# Tuning a minibinder against SecB

The target is the preprotein translocase subunit SecB.

Target sequence: MQVIGFNFTKISAKRELKIENYSQNTNIEFLDLEKEKIELLKDLDAIKIIFKYSVEYKSNKEKEKPCAELIFEGHIVLALSKKESSDILKSWKKKQIPPNIQISLFNLILKKCSPKAVYIADELNIPSPVPLPKITPKQKEE

Starting binder sequence: QSLQRKLNLAFRRYLQALARGDPRETERREAELSAVMLEVILRQYREYKRGKGGFPPNRISFTFDPDAQ

Computed backbone of the complex, before any changes:
Amino acid sequence: MQVIGFNFTKISAKRELKIENYSQNTNIEFLDLEKEKIELLKDLDAIKIIFKYSVEYKSNKEKEKPCAELIFEGHIVLALSKKESSDILKSWKKKQIPPNIQISLFNLILKKCSPKAVYIADELNIPSPVPLPKITPKQKEE
Amino acid sequence: QSLQRKLNLAFRRYLQALARGDPRETERREAELSAVMLEVILRQYREYKRGKGGFPPNRISFTFDPDAQ
Repeated sequence: MQVIGFNFTKISAKRELKIENYSQNTNIEFLDLEKEKIELLKDLDAIKIIFKYSVEYKSNKEKEKPCAELIFEGHIVLALSKKESSDILKSWKKKQIPPNIQISLFNLILKKCSPKAVYIADELNIPSPVPLPKITPKQKEE
Repeated sequence: QSLQRKLNLAFRRYLQALARGDPRETERREAELSAVMLEVILRQYREYKRGKGGFPPNRISFTFDPDAQ
């Protein structure tokens, strides 16, 4: 298995005027999985996996509506053997991804999304979704 | 929930390592996070297989209290 593509298709962030007494929840979800044809991969299949990464900030006062959110959607393209491709497509009929592949994809998504989430949160004066170290190029405000 | 708390802590430590930019610490914390994620995924799979409802594992969730260390 080899990752041959990573692309964002949506980057969205919004906040209300006031953010107080919140909890934050980070979610990663696989939305869809489809086979693609890439002409240069004669002995391999390309599998496109659509993902969503989100951070929600929910106030204790109004738990149903987030007071801030970050949403990243995109897709990952994997080069797989014909057997691996068949196995993952079969697994996806039950909305499952093999655990070893799933962990690798979660780690990749975290690696790609976490720095962007920090940057965008700073731009909107949303509390950082990542606990910032003492020595960082970005200033901590709060 | 002992396992969820374990996941949240491993996630926090991984993100802190990533922000510090130390490749060795980041690799170590990634391995720790991956081990806990595997436990979570396998539990979700067993619960789904036993017909306890819910969806098969295709998602993972992490929660922070910003006042926690």

Every structure here is predicted, and every binding outcome is computed from those structures rather than measured.

## Helix 2, the strand and its loops

Q: The starting design is the first template, the best design so far, on which swaps are made. Its helix 2 sets I41 against target P99, Q102 and I103, and Y45 against target Q96, while strand residue T63 hydrogen-bonds to target N25. What do I41V, Y45M and T63E do?

A: Computed binding goes down sharply, and the candidate cannot be placed reliably. Smaller helix side chains may loosen the packing, but no swap can be blamed individually.

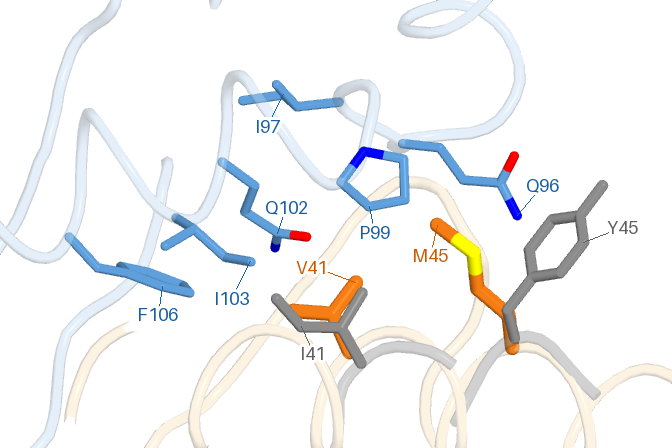
I41V and Y45M laid onto the template's pose near target Q96, P99, Q102 and I103, with old side chains gray, new ones orange and target residues blue. Each close-up shows one of several predicted models, with close polar atoms joined by dashes; the discussion ignores those that don't recur across predictions.

Q: What about L38P, I41A and F64W? L38 and I41 share target I103, and F64, just past the strand, packs against target Q24 and pairs with its backbone.

A: Predicted affinity decreases greatly, again with no trustworthy pose. Proline may disrupt helix 2, and alanine removes most of the packing surface at position 41.

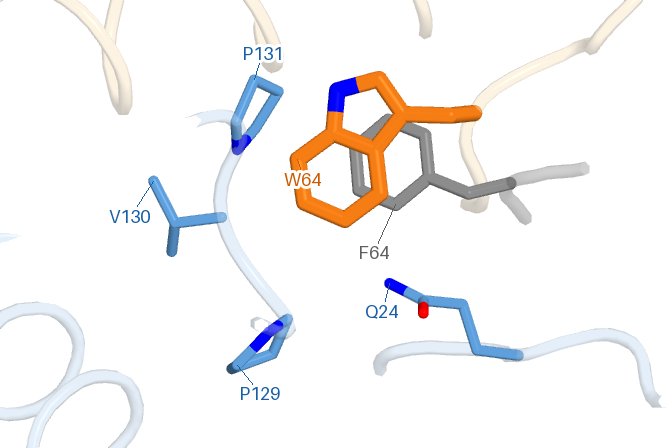
F64W beside target Q24, P129, V130 and P131.

Q: A19 in helix 1 rests on target P133, and S61 in the strand hydrogen-bonds to target N27. How do A19H and S61T fare?

A: This candidate is predicted to bind more tightly and becomes the template. T61 keeps the hydrogen bond, while H19 has no stable partner. The pose shifts, moving binder F11 and Y14 from target L110 to the V130–L132 stretch. Threonine's preference for strands may help, though neither swap is tested alone.

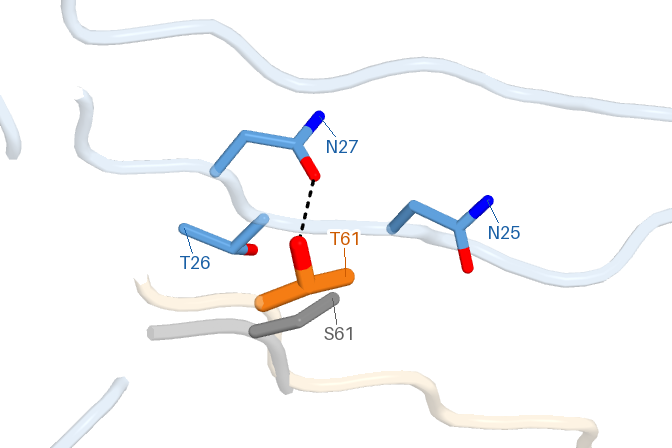
S61T with target N25, T26 and N27.

Q: What follows from L42N, T63Y and F64Y? L42 in helix 2 grazes target P99, T63 hydrogen-bonds to target N25, and F64 now lies on target V130 while pairing with the Q24 backbone.

A: Computed binding goes up, and all three swaps carry forward. N42 remains peripheral, and Y63 packs against target N25 without the hydrogen bond. Y64 keeps its backbone bond and contacts target Q24 and P131, while another shift returns binder F11 to target T26 and L110. Better packing around the strand's end is a possible cause.

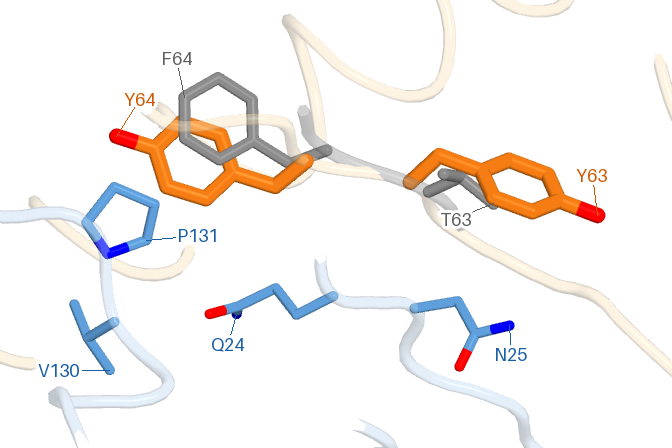
F64Y and T63Y near target Q24, N25, V130 and P131.

Q: Loop residue P56 leans on target K95, and strand residue I60 pairs with target I28 and touches target F106. What happens with P56R and I60Y?

A: The pair is expected to reduce affinity greatly, and no dependable pose emerges. Tyrosine may be too bulky beside target F106, while arginine trades a rigid loop residue for a positive charge near target lysines.

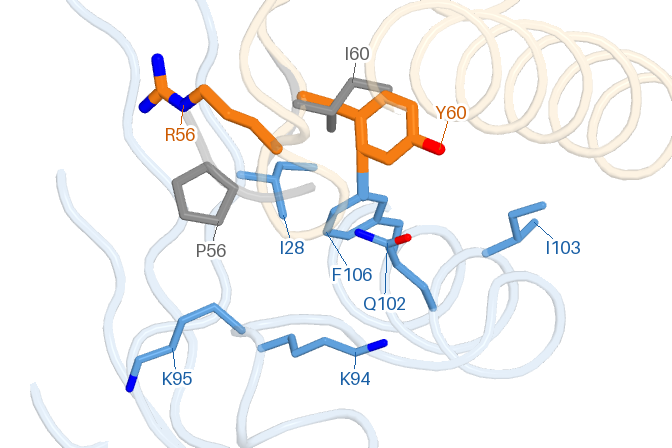
I60Y and P56R near target I28, K94, K95 and F106.

## The helices and their neighbors on the strand

Q: How does the template respond to Y14R and Y48H? Y14 in helix 1 sits against target L110, and Y48 in helix 2 only brushes target Q96.

A: Predicted affinity decreases steeply. R14 merely skims target N107, L110 and K111, and H48 makes no lasting contact. A likely cost is replacing an aromatic cover for leucine with a positive charge next to lysine.

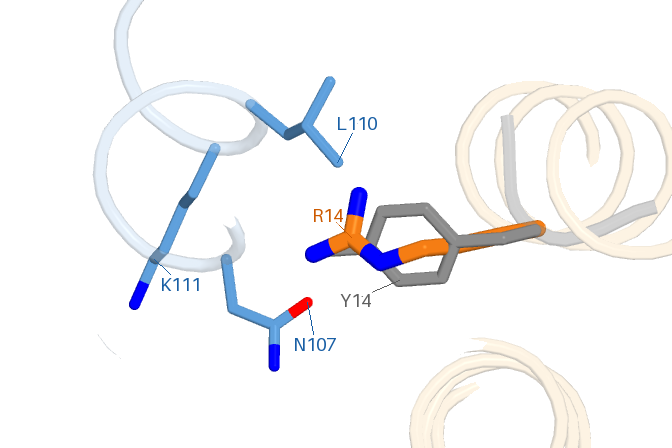
Y14R with target N107, L110 and K111.

Q: In helix 2, Y45 packs against target Q96, while E47 has no regular target partner. What comes of Y45R and E47D?

A: These swaps are expected to enhance affinity, and both join the template. R45 hydrogen-bonds to target Q96 and packs against target P99, a pairing that suits arginine's polar tip and long stem. D47 still lacks a partner, so R45 is the likelier contributor, although it is not isolated.

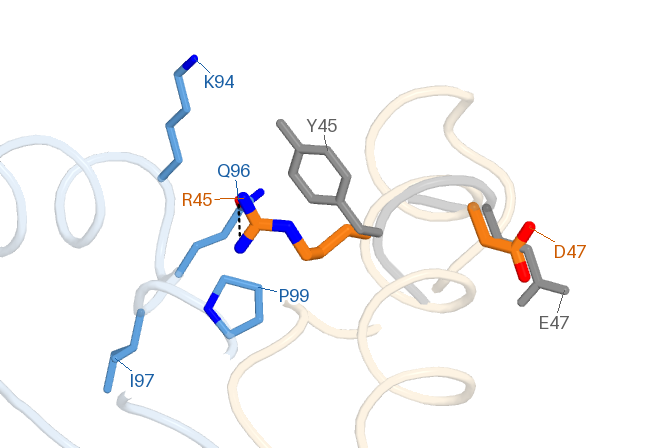
Y45R and E47D near target K94, Q96, I97 and P99.

Q: What is the effect of Q16L and F62L? Q16 in helix 1 touches target P131 and hydrogen-bonds to its backbone. F62 in the strand meets target T26 through both backbone and side chain.

A: The candidate is predicted to bind more weakly. L16 moves to target P133, and L62 holds target T26 while adding I28 and L110. However, binder Y63 leaves target N25, and binder Y64 loses its backbone bond to target Q24. A loosened strand end may outweigh the added packing.

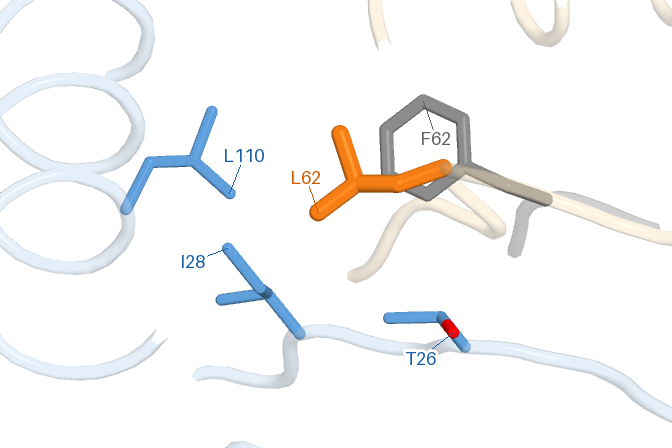
F62L among target T26, I28 and L110.

Q: F11 in helix 1 spans target T26 and L110, while L33 in helix 2 lightly touches target N107 and L110. Where do F11G and L33I lead?

A: Computed binding goes far down. G11 hardly reaches target V130, I33 has no consistent contact, and binder E30 loses its hydrogen bond to target N107. Glycine probably leaves a hole where the ring was and may also destabilize the helix.

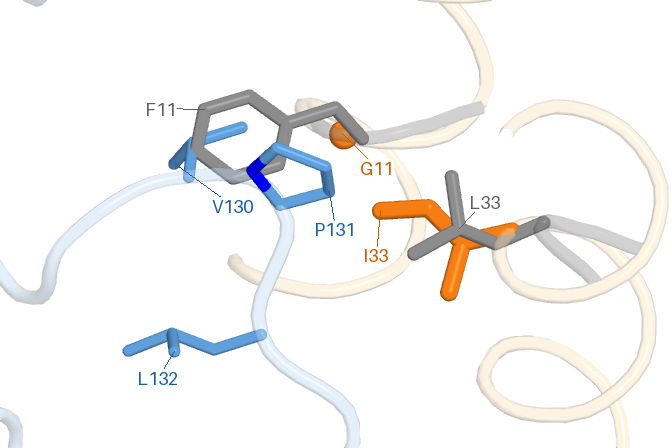
F11G and L33I, with the old binder laid onto the new pose, and target V130, P131 and L132.

Q: And L15M with Q16I? In helix 1, L15 rests on target V130, and Q16 packs against target P131 and bonds to its backbone.

A: Predicted affinity is about the same, so the template stays. M15 reaches target L110, V130 and P131, and I16 lies along target P131–P133. The broader nonpolar contact may just offset the lost hydrogen bond.

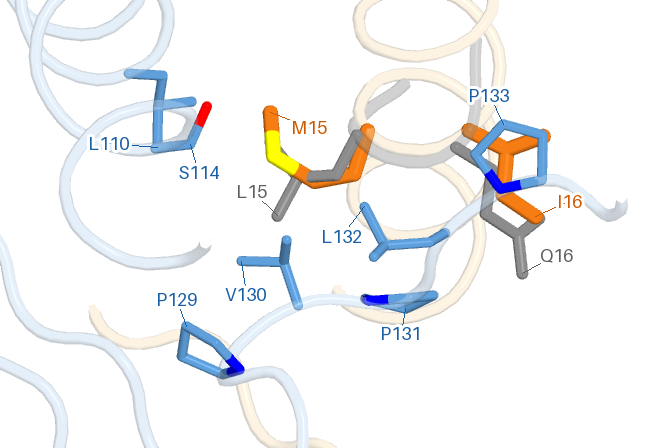
L15M and Q16I near target L110, V130, P131, L132 and P133.

Q: What do L33I, F62S and D67V bring? F62 packs and pairs with target T26. L33 only grazes target N107 and L110, as tail residue D67 does target N21 and N60.

A: A large decrease in predicted affinity follows, with no reliable placement of the binder. Serine could still form the backbone bond, so losing the large nonpolar side chain is a plausible cause. L33I also appears in another much weaker prediction and cannot be cleared.

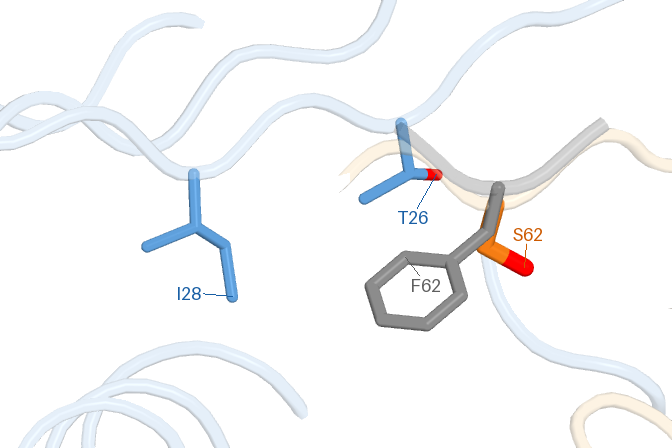
F62S beside target T26 and I28.

Q: Q16 still bonds to the backbone of target P131, Y48 brushes target K94 and Q96, and Y64 contacts target Q24 and P131. How do Q16I, Y48W and Y64M fare?

A: Predicted affinity increases, and this candidate becomes the template. I16 touches target P131 without the hydrogen bond, W48 stays peripheral, and M64 preserves tyrosine's contacts, including the backbone bond. Elsewhere, binder H19 gains target V130, binder F62 gains target L110, and binder R45 bonds to the backbone of target I97. The swapped residues' own contacts explain little, so the benefit may lie in overall fit.

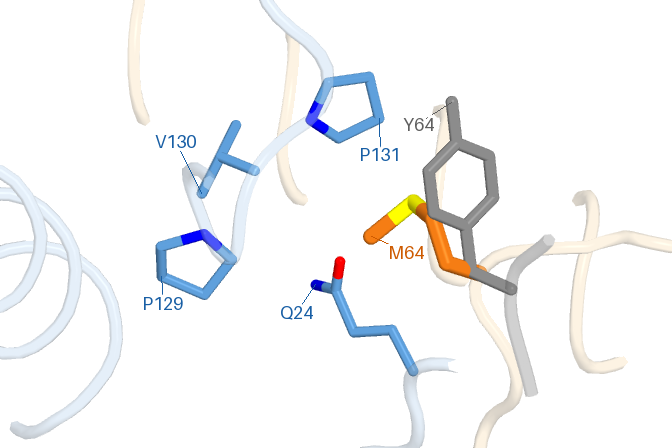
Y64M with target Q24, P129, V130 and P131.

## The start of the strand and the helical faces

Q: What happens with R12L, R45M and R59N? R12 in helix 1 touches target P131. R45 bonds to target Q96 and I97 and rests on target P99, and R59 in the strand forms a salt bridge with target E29.

A: Computed binding goes down. L12 keeps target P131, but M45 makes only faint contact, and N59 exchanges the salt bridge for a hydrogen bond to target N27. The polar interactions lost at positions 45 and 59 probably both matter.

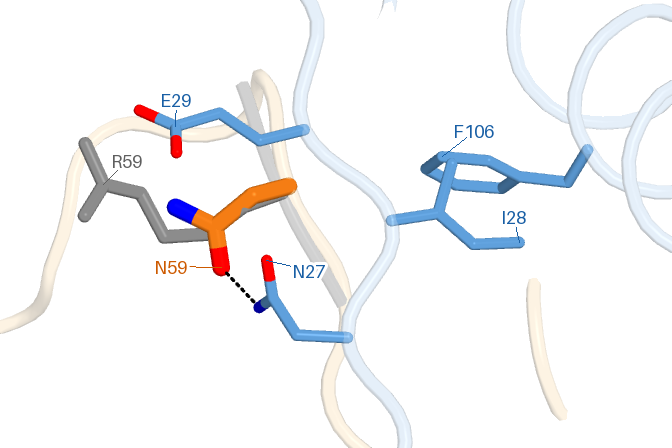
R59N near target N27, I28, E29 and F106.

Q: What if R59N comes with T61S instead? R59 pairs with the charge of target E29, and T61 touches target N25 and hydrogen-bonds to target N27.

A: This combination is expected to reduce affinity. N59 touches target E29 without a salt bridge, and S61 keeps its hydrogen bond but loses target N25. Binder R45 also switches its bond from target Q96 to Q102. Arginine's charge, threonine's methyl group or both seem useful here.

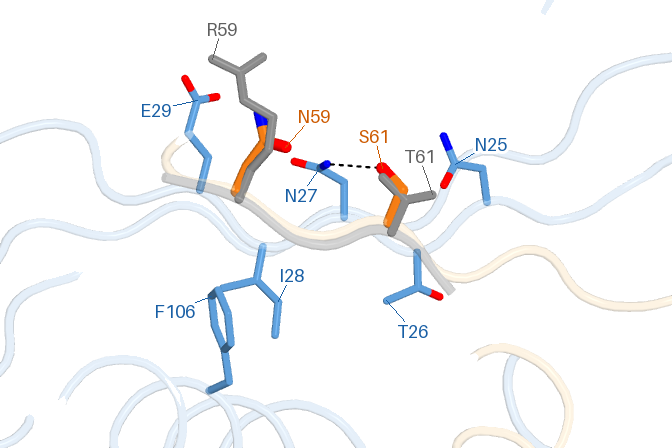
R59N and T61S along target N25, N27 and E29.

Q: F11 covers target T26 and L110, H19 now lies on target V118 and V130, and S34 in helix 2 hydrogen-bonds to target N107. What results from F11N, H19Y and S34P?

A: The candidate is predicted to bind more weakly. Y19 adds target L132, but N11 scarcely reaches target L110, and P34 trades the hydrogen bond for contact with target I103. As with F11G, losing the ring is a likely cost, and proline may strain the helix.

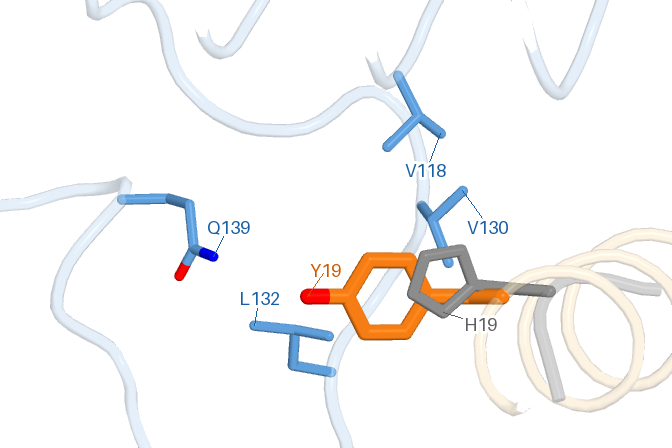
H19Y near target V118, V130 and L132.

Q: How about L15T and I60M? L15 contacts target V130, while I60 pairs with target I28 and sits against target F106.

A: Computed binding is essentially unchanged, and the template is kept. Both new residues retain those contacts, although some hydrogen bonds rearrange elsewhere. Flexible methionine apparently fits a space that tyrosine may not, and position 15 seems tolerant.

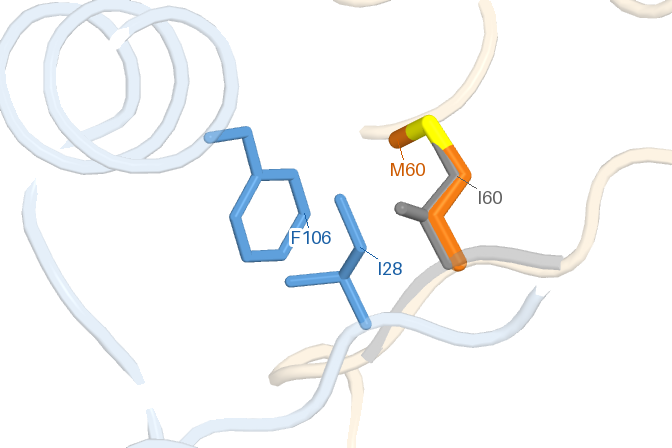
I60M beside target I28 and F106.

Q: L18 in helix 1 rests on target K111, R45 engages target Q96, I97 and P99, and R59 bridges to target E29. What do L18R, R45A and R59Q do?

A: Predicted affinity decreases sharply. R18 only skims target Y22 and P127, A45 has no stable contact, and Q59 bonds to target N27 but lacks the salt bridge. Binder L38, I41 and F62 also lose some packing. Repulsion between R18 and target K111 may compound the loss of the other arginines.

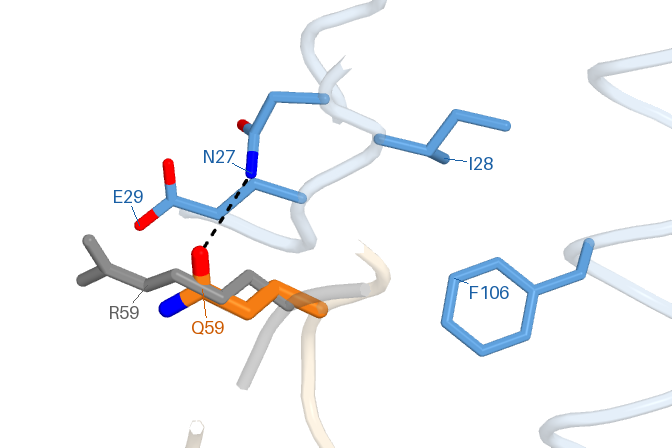
R59Q with target N27, I28, E29 and F106.

Q: What changes with H19F and E30S? H19 touches target V118 and V130, and E30 in helix 2 hydrogen-bonds to target N107.

A: The candidate is predicted to bind about as tightly as the template and is not adopted. F19 adds target S114 and P115, whereas S30 hardly meets target N107 and binder R45 loses its bond to target I97. The gains and losses may cancel.

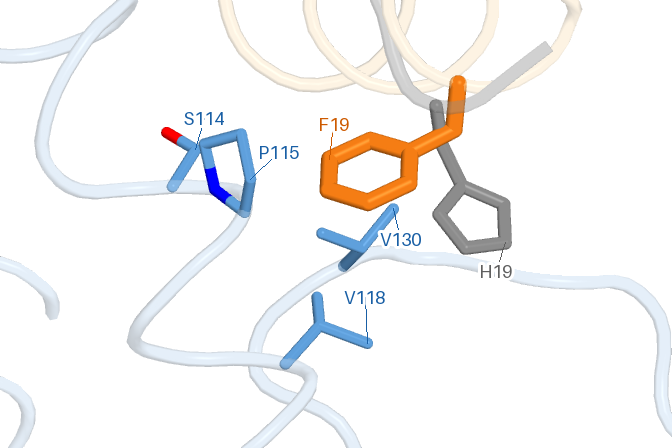
H19F among target S114, P115, V118 and V130.

Q: R12 lies on target P131, L18 on target K111, and I60 on target F106. How do R12V, L18W and I60V turn out?

A: Computed binding goes down. V12 nearly loses target P131, and W18 moves to target S114, P115 and V130. V60 keeps its contacts, but binder F62 comes off target L110. Shorter side chains at 12 and 60, or the bulk at 18, may disturb the fit.

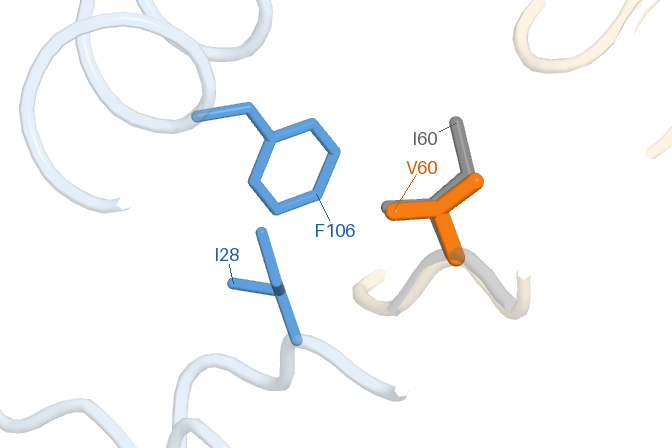
I60V next to target I28 and F106.

## The whole interface

The best design overall is the template formed by Q16I, Y48W and Y64M, which also inherits A19H, L42N, Y45R, E47D, S61T and T63Y. It is predicted to bind far more tightly than the start, and its interface is modelled with confidence.

Final binder sequence: QSLQRKLNLAFRRYLIALHRGDPRETERREAELSAVMLEVINRQRRDWKRGKGGFPPNRITFYMDPDAQ

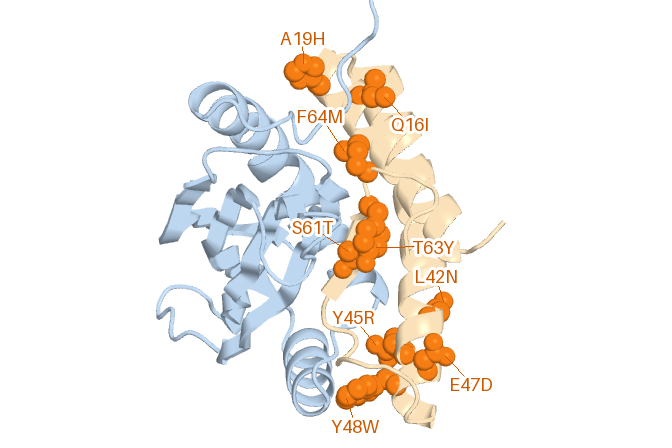
The final complex, with the target pale blue, the binder pale orange and side chains that differ from the start as orange spheres.

Because the swaps come in groups, the preferences of single positions are inferences. The predictions favor a binder strand that extends SecB's sheet, with the backbones of binder residues 58, 60, 62 and 64 paired to target F30, I28, T26 and Q24. Along it they favor arginine at 59 opposite target E29, isoleucine or methionine at 60 against target F106, threonine at 61 by target N25 and N27, and phenylalanine at 62 over target T26 and L110.

In helix 1, they favor aromatic rings at 11 and 14 around target L110, with leucine at 18 beside target K111. Positions 15, 16 and 19, facing the target loop around V130 and P131, accept several side chains. In helix 2, they favor keeping nonpolar M37, L38 and I41 around target I103, hydrogen-bonding partners for target N107, and arginine at 45 reaching target Q96 and I97.

The predictions disfavor candidates that put proline or glycine into the contacting helices, strip the rings from 11, 14 or 62, shrink 41, place tyrosine at 60, or remove the arginines at 45 and 59. New positive charges beside target K95 or K111 are also best avoided, as is extra packing gained at the expense of the strand's backbone pairing.